A leucine on one helix of the target, a putative zinc ribbon domain-containing protein from Bacteroidota, is met by both framework and loop residues of the 118-residue nanobody examined here. The structures and outcomes that follow are all computed, so they describe predicted binding and nothing measured.

Target sequence: MKTTDMNICQNCGIPIRSMSDFGTYADGSANTDYCFDCYQDGLFTDHIITLEEKMARNIAIAQKLGMTRSKAHQMAKSKLRGLSRWHKSRKKVSSKKKEQGDT

Starting nanobody: QVQLQESGGGLVQAGGSLRLSCAASGYPFSNLLMGWYRQAPGKEREFVAAIDPIGITAYADSVKGRFTISRDNAKNTVYLQMNSLKPEDTAVYYCAALDVRYSSTAYWGQGTQVTVSS

The two are predicted to dock like this:
């Protein structure tokens, strides 16, 4: 994990420095793993469920800053490997199984 | 509305060192992907180095091992330490910023001239 000694949003990789900047569960209590912009009312705000989708978005953002695709890919890969939402499980199926589990 | 101000440019002999600074204001610095870019006369602007909010770095191949990007979140400042400078490093160096959470417009500084004499 690339984070060191502070709360780092495990979705987007920014430091979280204030209680008002944490994400919220559905009951309004703080989720200290995520920032407010990434996690609200118990849900991720981006609706992205796969590492590939998150990689593509991070690459596009870095390319807007003028990075080549190769360097953007390297940076995105290094960042996301250290974040628990994206590296916690190799299967990447957990967030949506509740919708399909009542057969 | 990120405001970026570069400093530290100047004239230096080949083999020498310079440290560029870029102070950011008007936006939460901890959210910013920060980068250094350069443009030599008659050439396209090219990527030099970038550092994300948690310290993950990337470098252009032409500067890797000679240049080091770093950030000081307490001072809202990103640095570029340039060692073993070559005449080919002569350019206007630009600081740039973009919020890692959004696909928004990148913000650019006005640039600082670095001239490496042989």
């Amino acid at each position: 994990m690339k984070t060191t000694d502070m709360n780092i949003c495990q979705n987007c990789g920014i430091p979280i420095r204030s209680m008002s900047d944490f994400g919220t569960y559905a009951d309004g209590s703080a989720n200290t793993d995520y920032c407010f912009d990434c996690y609200q009312d118990g849900l991720f705000t981006d609706h992205i469920i796969t590492l590939e989708e998150k990689m593509a978005r991070n690459i596009a953002i870095a390319q807007k800053l003028g990075m080549t695709r190769s360097k953007a890919h390297q940076m995105a890969k290094s960042k996301l490997r250290g974040l628990s939402r994206w590296h916690k499980s190799r299967k990447k199926v957990s967030s949506k199984k509740k919708e399909q589990g009542d057969t | 509305q990120v405001q970026l101000q570069e400093s530290g440019g100047g004239l230096v002999q080949a083999g020498g060192s310079l440290r560029l600074s870029c102070a950011a204001s008007g936006y939460p610095f901890s959210n910013l992907l920060m980068g250094w870019y350069r443009q030599a006369p008659g050439k396209e602007r090219e990527f030099v180095a970038a550092i994300d909010p948690i310290g993950i770095t990337a470098y252009a191949d032409s500067v890797k091992g000679r240049f080091t990007i770093s950030r000081d979140n307490a001072k809202n400042t990103v640095y570029l330490q340039m060692n073993s400078l070559k005449p080919e490093d002569t350019a206007v160096y630009y600081c740039a910023a973009l919020d890692v959470r959004y696909s928004s417009t990148a913000y650019w500084g006005q640039g600082t001239q670095v001239t490496v004499s042989s």

Residues are numbered sequentially along each chain, without an antibody numbering scheme. The leucine is the target's Leu65, contacted by the binder's Leu33, Tyr37, Ala96 and Ala106. Nearby, CDR2 lies against the target's Met67, Met75 and Lys79, while CDR1 and CDR3 reach a loop running from its Cys12 to Pro15. Each trial modifies the reference, meaning the best design so far, and is compared with it.

The first trial, I54Q, is predicted to be advantageous. In CDR2, isoleucine packs against the target's Ile8 and Gly13, whereas glutamine keeps only Gly13, and the binder's Ile56 also loses touch with the target's Met75. Reduced packing does not explain a gain, although a polar amide may be better suited to a partly exposed position. This variant becomes the reference.

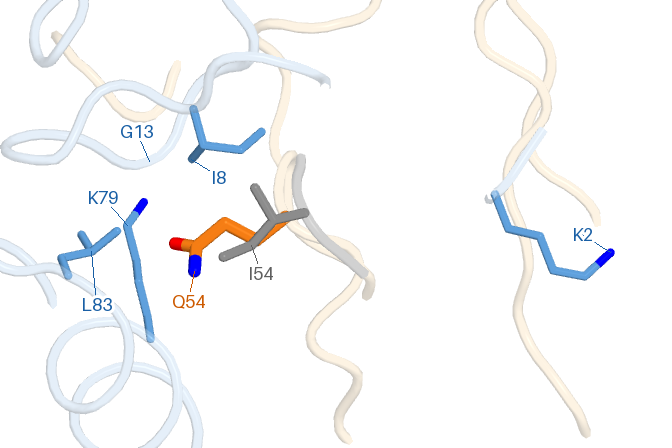
I54Q near the target's Ile8, Gly13, Lys79 and Leu83, with the old side chain in gray, the new one in orange and target residues in blue. Dashes in these pictures mark polar contacts in a single prediction; the description keeps to bonds found in a majority of the models.

S104W brings a large predicted loss. The CDR3 serine forms a backbone hydrogen bond with the target's Lys64, and with tryptophan the complex can no longer be placed reliably. The indole is probably too bulky for a loop lying so close to the helix, and the serine stays.

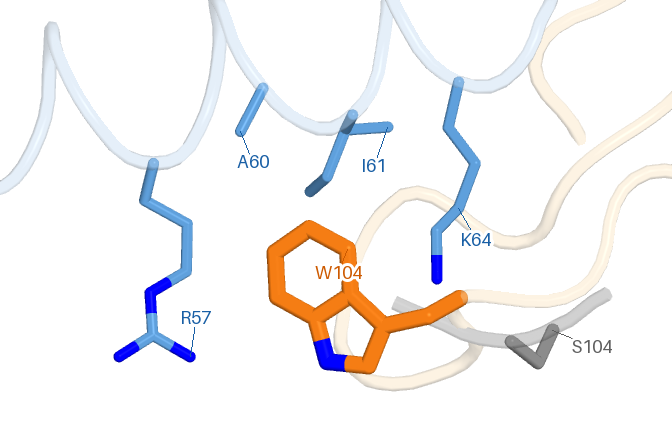
S104W with the target's Arg57, Ala60, Ile61 and Lys64.

With I56D + A106Y, the modelled interface deteriorates severely, and no dependable binding arrangement emerges. Ile56 in CDR2 rests on the target's Ser78 and Lys79, while Ala106 in CDR3 just grazes its Lys64 and Leu65. Aspartate removes nonpolar surface and tyrosine adds a large ring in what may be a narrow space. Either could be responsible, and both are discarded.

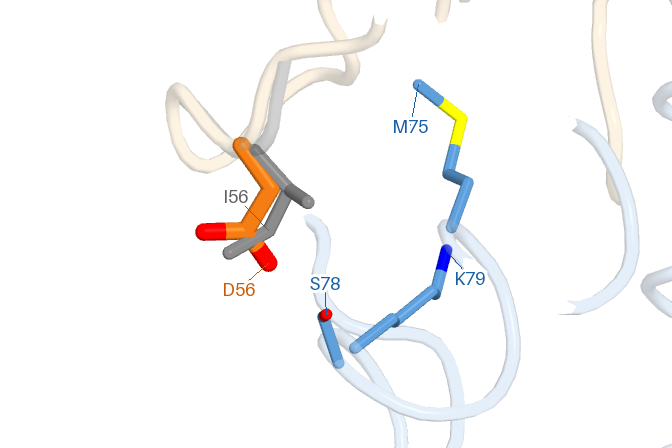
I56D, laid onto the earlier design's pose, with the target's Met75, Ser78 and Lys79.

The CDR3 pair A97N + L98E comes out behind in the prediction and is dropped. Position 97 only brushes the target's Leu65 before and after, and Glu98 packs against its Ile61 and Lys64 as the leucine does. The contacts therefore say little. A carboxylate beside the nonpolar Ile61 is a plausible cost, but the asparagine may also contribute.

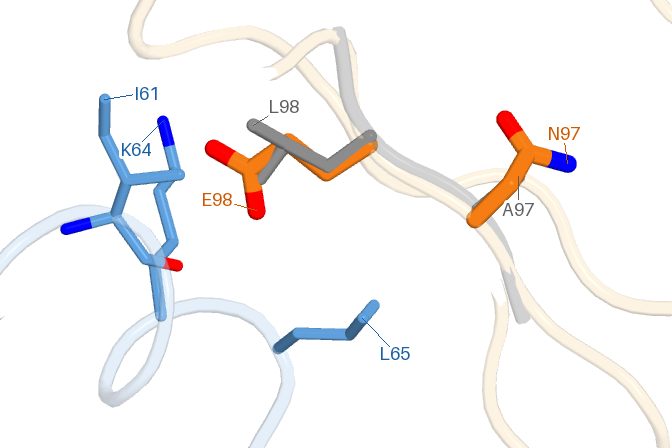
A97N + L98E with the target's Ile61, Lys64 and Leu65.

S30D is predicted to be tolerated, with no real change. In CDR1, aspartate keeps the serine's packing on the target's Pro15 and adds contact with its Arg17, including a salt bridge. An exposed ion pair often returns little more than the cost of displacing water, which may be the case here. The reference keeps Ser30.

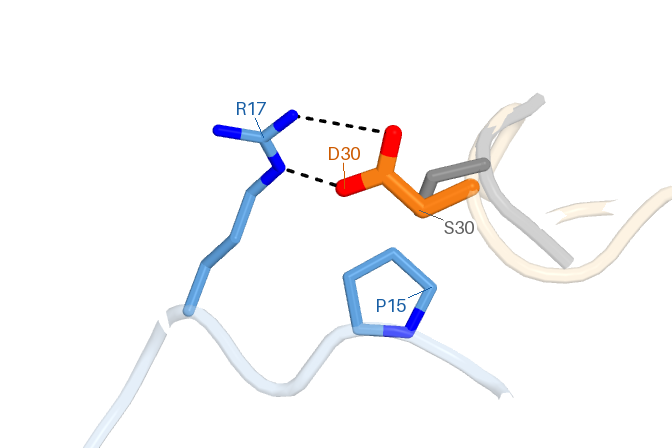
S30D with the target's Pro15 and Arg17.

A96K is predicted to be severely damaging. Ala96, at the base of CDR3, presents its methyl group to the target's Leu65, and the lysine variant has no convincing bound position. A long side chain probably cannot fit where the leucine meets the binder, and burying a charge would add to the cost. Alanine is retained.

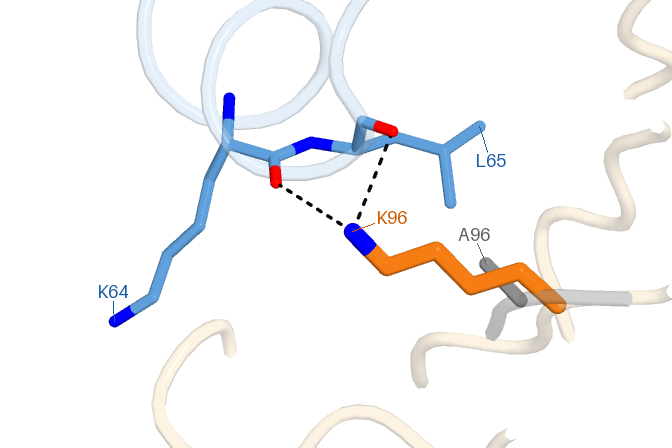
A96K with the target's Lys64 and Leu65.

A predicted loss follows Q54A, so glutamine remains. Alanine scarcely reaches the target's Gly13, against which the glutamine packs. The binder's Asn31 also loses its contact with the target's Ile14, and Ser104 its backbone hydrogen bond. Simply removing the original isoleucine thus seems insufficient, and the reach of the glutamine appears to matter.

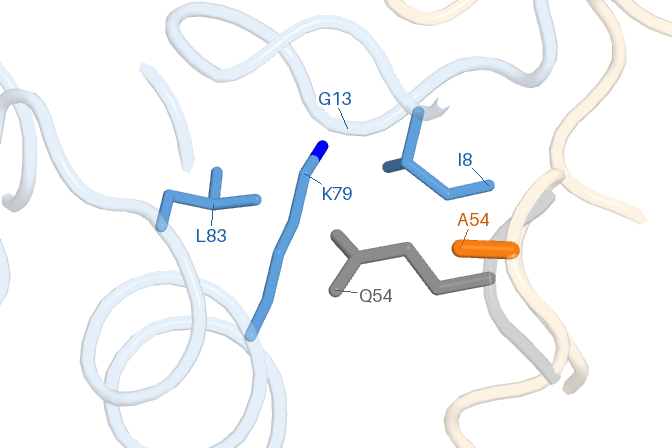
Q54A with the target's Ile8, Gly13, Lys79 and Leu83.

N31L + L98P falls far behind in the prediction and is set aside. In the reference, Asn31 of CDR1 lies on the target's Ile14, and Leu98 of CDR3 on its Ile61 and Lys64, but the variant cannot be positioned with any certainty. Proline shortens the nonpolar reach at 98 and restricts the backbone, which could distort CDR3. Its effect cannot be separated from that of Leu31.

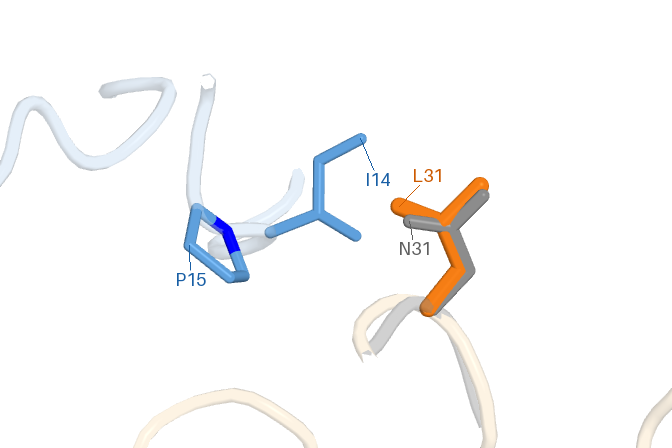
N31L, laid onto the earlier design's pose, with the target's Ile14 and Pro15.

Y59R leaves the prediction essentially unchanged and is not adopted. This CDR2 position hydrogen-bonds to the target's Lys71 through the backbone, which arginine does just as tyrosine does. Elsewhere, the binder's Gln54 gains packing on the target's Lys79, and Ser104 loses its backbone bond. The side chain at 59 seems to contribute little.

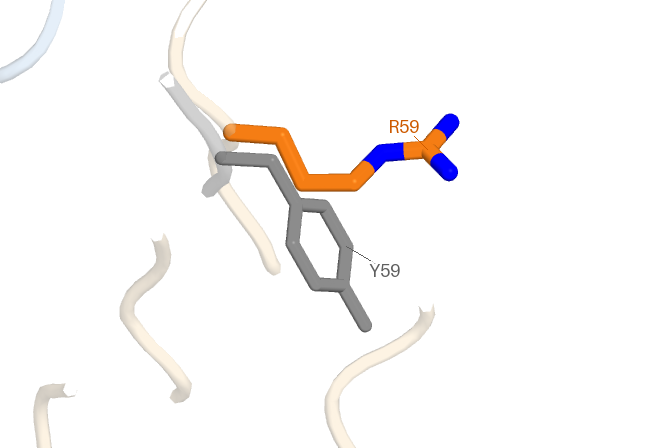
Y59R, with no target residue close enough to be drawn.

The modelled interface deteriorates with S104L + T105S, and the reference stands. Leu104 lacks the serine's backbone hydrogen bond to the target's Lys64 and makes only glancing contact, while Ser105 gives up the threonine's faint touch on the same lysine. Y59R loses that bond without penalty, so its absence is probably not the whole explanation. Bulk at 104 would fit the tryptophan result, although the mutation at 105 is a confounding factor.

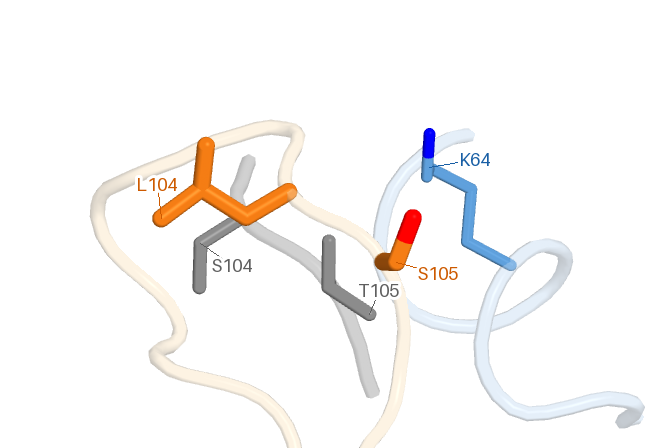
S104L + T105S with the target's Lys64.

V100Q + R101I, also in CDR3, is predicted to be damaging and is not carried forward. Val100 makes only marginal contacts, whereas glutamine packs on the target's Ile61 and hydrogen-bonds to its Lys79. Ile101 keeps the arginine's packing on the target's Cys12 and Ile14, touches its Asp37 and gains a backbone bond to its Arg57, but the salt bridge to Asp37 is gone. In addition, Ser104 loses its backbone bond and the binder's own Lys64 comes near the like-charged Lys71 of the target. The missing salt bridge is a likely cause, although this trial does not isolate it.

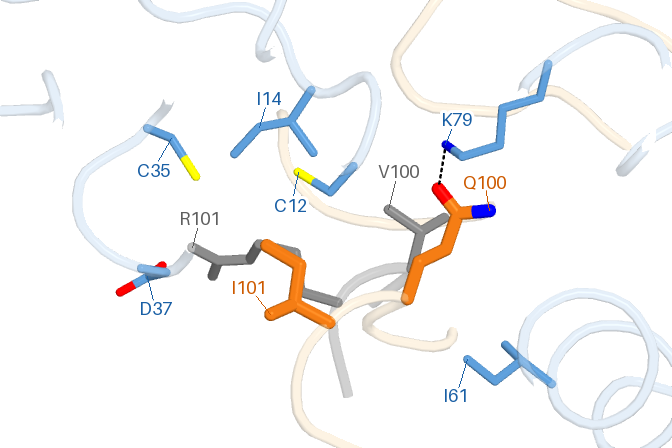
V100Q + R101I with the target's Cys12, Ile14, Cys35, Asp37, Ile61 and Lys79.

L98I yields a predicted gain and becomes the new reference. Isoleucine preserves the packing on the target's Ile61 and Lys64 and extends it to Leu65. It is the same size as leucine and similarly nonpolar, but branches nearer the backbone, which appears to match this face of the helix more closely. The earlier variants carrying glutamate or proline here are consistent with that preference.

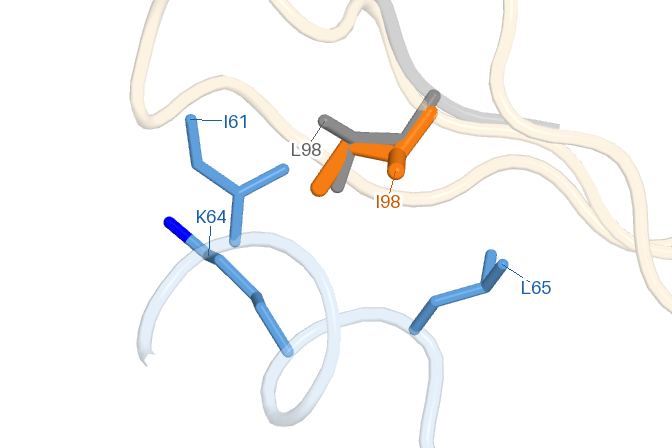
L98I with the target's Ile61, Lys64 and Leu65.

A106V is predicted to be tolerated but offers no advantage, so alanine stays. Valine adds the target's Lys64 to the existing Leu65 contact, and the binder's Arg101 packs more closely on the target's Asp37. Against this, the binder's Ala96, Phe47 and Gln54 lose their packing on the target's Leu65, Lys71 and Leu83, respectively. The extra bulk seems merely to redistribute contacts.

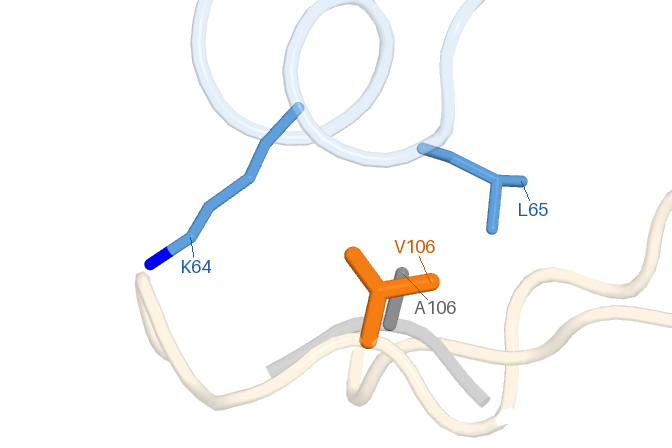
A106V with the target's Lys64 and Leu65.

Q54E comes out behind the reference in the prediction and is rejected. Glutamine packs on the target's Gly13 and Leu83, while glutamate leaves both for Ile8. The binder's Asp52 gains a salt bridge to the target's Lys79, evidently without making up the difference. Because the two side chains are nearly identical in shape, the comparison suggests a preference for a neutral amide, which can donate hydrogen bonds and is less costly to shield from water.

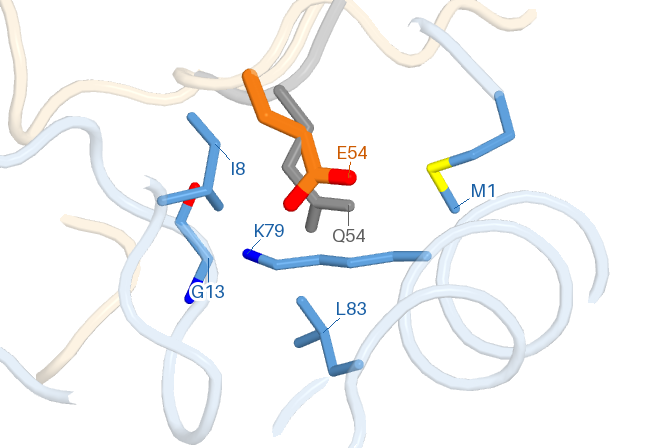
Q54E with the target's Met1, Ile8, Gly13, Lys79 and Leu83.

A96L produces a large predicted loss and is likewise discarded. The alanine's contact with the target's Leu65 gives way to a complex with no trustworthy placement. Since nonpolar leucine fares as poorly as charged lysine, size is the simplest explanation for both. The target's leucine appears to need the space that a small residue leaves open.

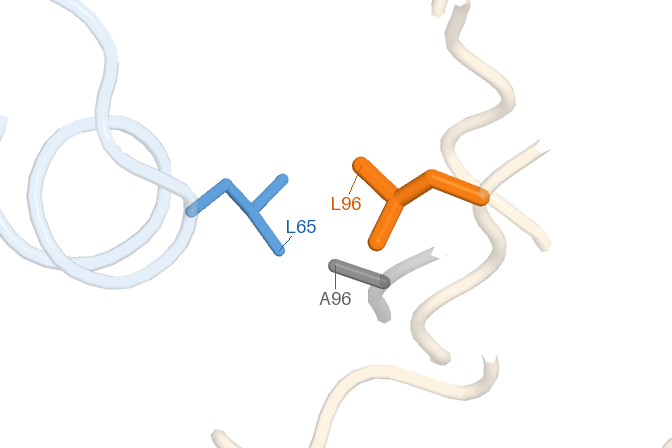
A96L with the target's Leu65.

With S30D + R101K, the modelled interface improves, and both mutations enter the reference. Asp30 again keeps the contact with the target's Pro15 and forms a salt bridge to its Arg17. Lys101 retains the arginine's packing on the target's Ile14 and its salt bridge to Asp37, giving up Cys12 while packing against Asp37 itself. In CDR2, Asp52 pairs with the target's Lys79, and Gln54 packs on that lysine and hydrogen-bonds to its backbone. S30D alone is neutral on an earlier reference, which points to Lys101 or to the combination, but R101K is not tested separately. The slimmer cation may let the neighbouring loops settle more closely.

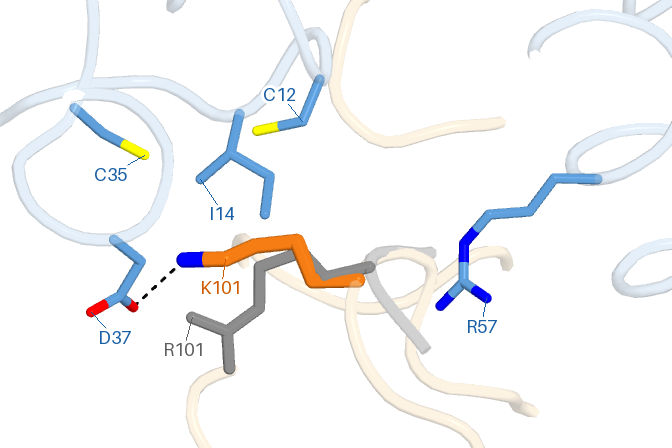
R101K with the target's Cys12, Ile14, Cys35, Asp37 and Arg57.

Y102W makes no appreciable difference to the prediction. The CDR3 tyrosine hydrogen-bonds to the target's Asp37, whereas tryptophan packs against it, and the binder's Asp30 gains packing on the target's Arg17. Added surface may compensate for the lost hydrogen bond. The reference keeps tyrosine.

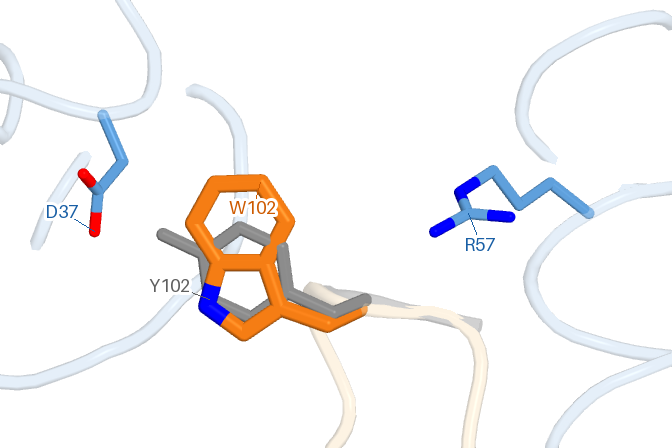
Y102W with the target's Asp37 and Arg57.

V100I + Y102W is also predicted to be tolerated, finishing level with the reference without replacing it. Isoleucine packs on the target's Ile14 just as valine does, and tryptophan again exchanges the hydrogen bond to its Asp37 for packing. Given that Y102W is neutral alone, the additional carbon at 100 appears to add little.

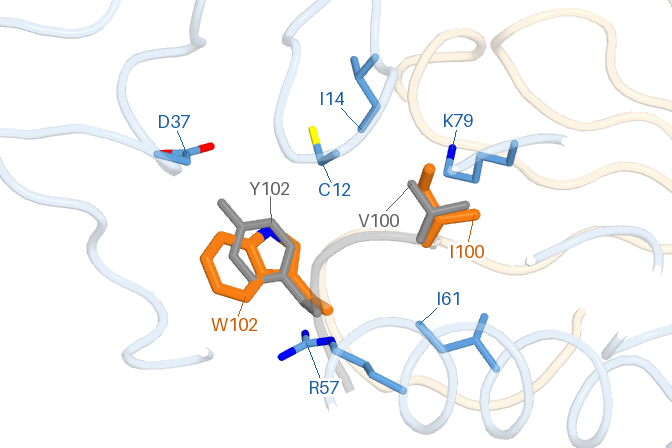
V100I + Y102W with the target's Cys12, Ile14, Asp37, Arg57, Ile61 and Lys79.

The best design overall therefore carries S30D + I54Q + L98I + R101K. It comes out far ahead of the starting nanobody in the prediction, and its interface is modelled with confidence.

Final nanobody: QVQLQESGGGLVQAGGSLRLSCAASGYPFDNLLMGWYRQAPGKEREFVAAIDPQGITAYADSVKGRFTISRDNAKNTVYLQMNSLKPEDTAVYYCAAIDVKYSSTAYWGQGTQVTVSS

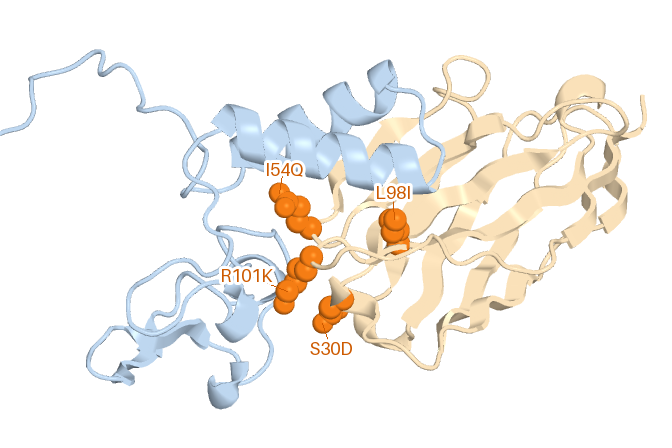
The whole final complex, with the target in pale blue, the binder in pale orange and the side chains that differ from the start as orange spheres.

The predictions favor a binder that surrounds the target's Leu65 without crowding it, with alanine at 96, isoleucine at 98 and alanine or valine at 106. The binder's Leu33, Tyr37, Phe47 and Ala50 complete the packing around this leucine and the target's Met67, and its Asp61 pairs with the target's Lys71, although none of these is varied. Around that nonpolar centre, the preferred arrangement has a neutral glutamine at 54 near the target's Gly13 and Lys79, a small serine at 104 beside its Lys64, and a cation at 101 facing its Asp37. The best design uses lysine at 101, together with an aspartate at 30 opposite the target's Arg17. Positions 59 and 102 accept the alternatives tried, and 100 accepts isoleucine.

The substitutions most clearly disfavored are larger side chains at 96, tryptophan at 104, and alanine or glutamate at 54. Glutamate or proline at 98, leucine at 31 or 104, aspartate at 56, tyrosine at 106 and loss of the charge at 101 also warrant caution, though each is seen only alongside another mutation.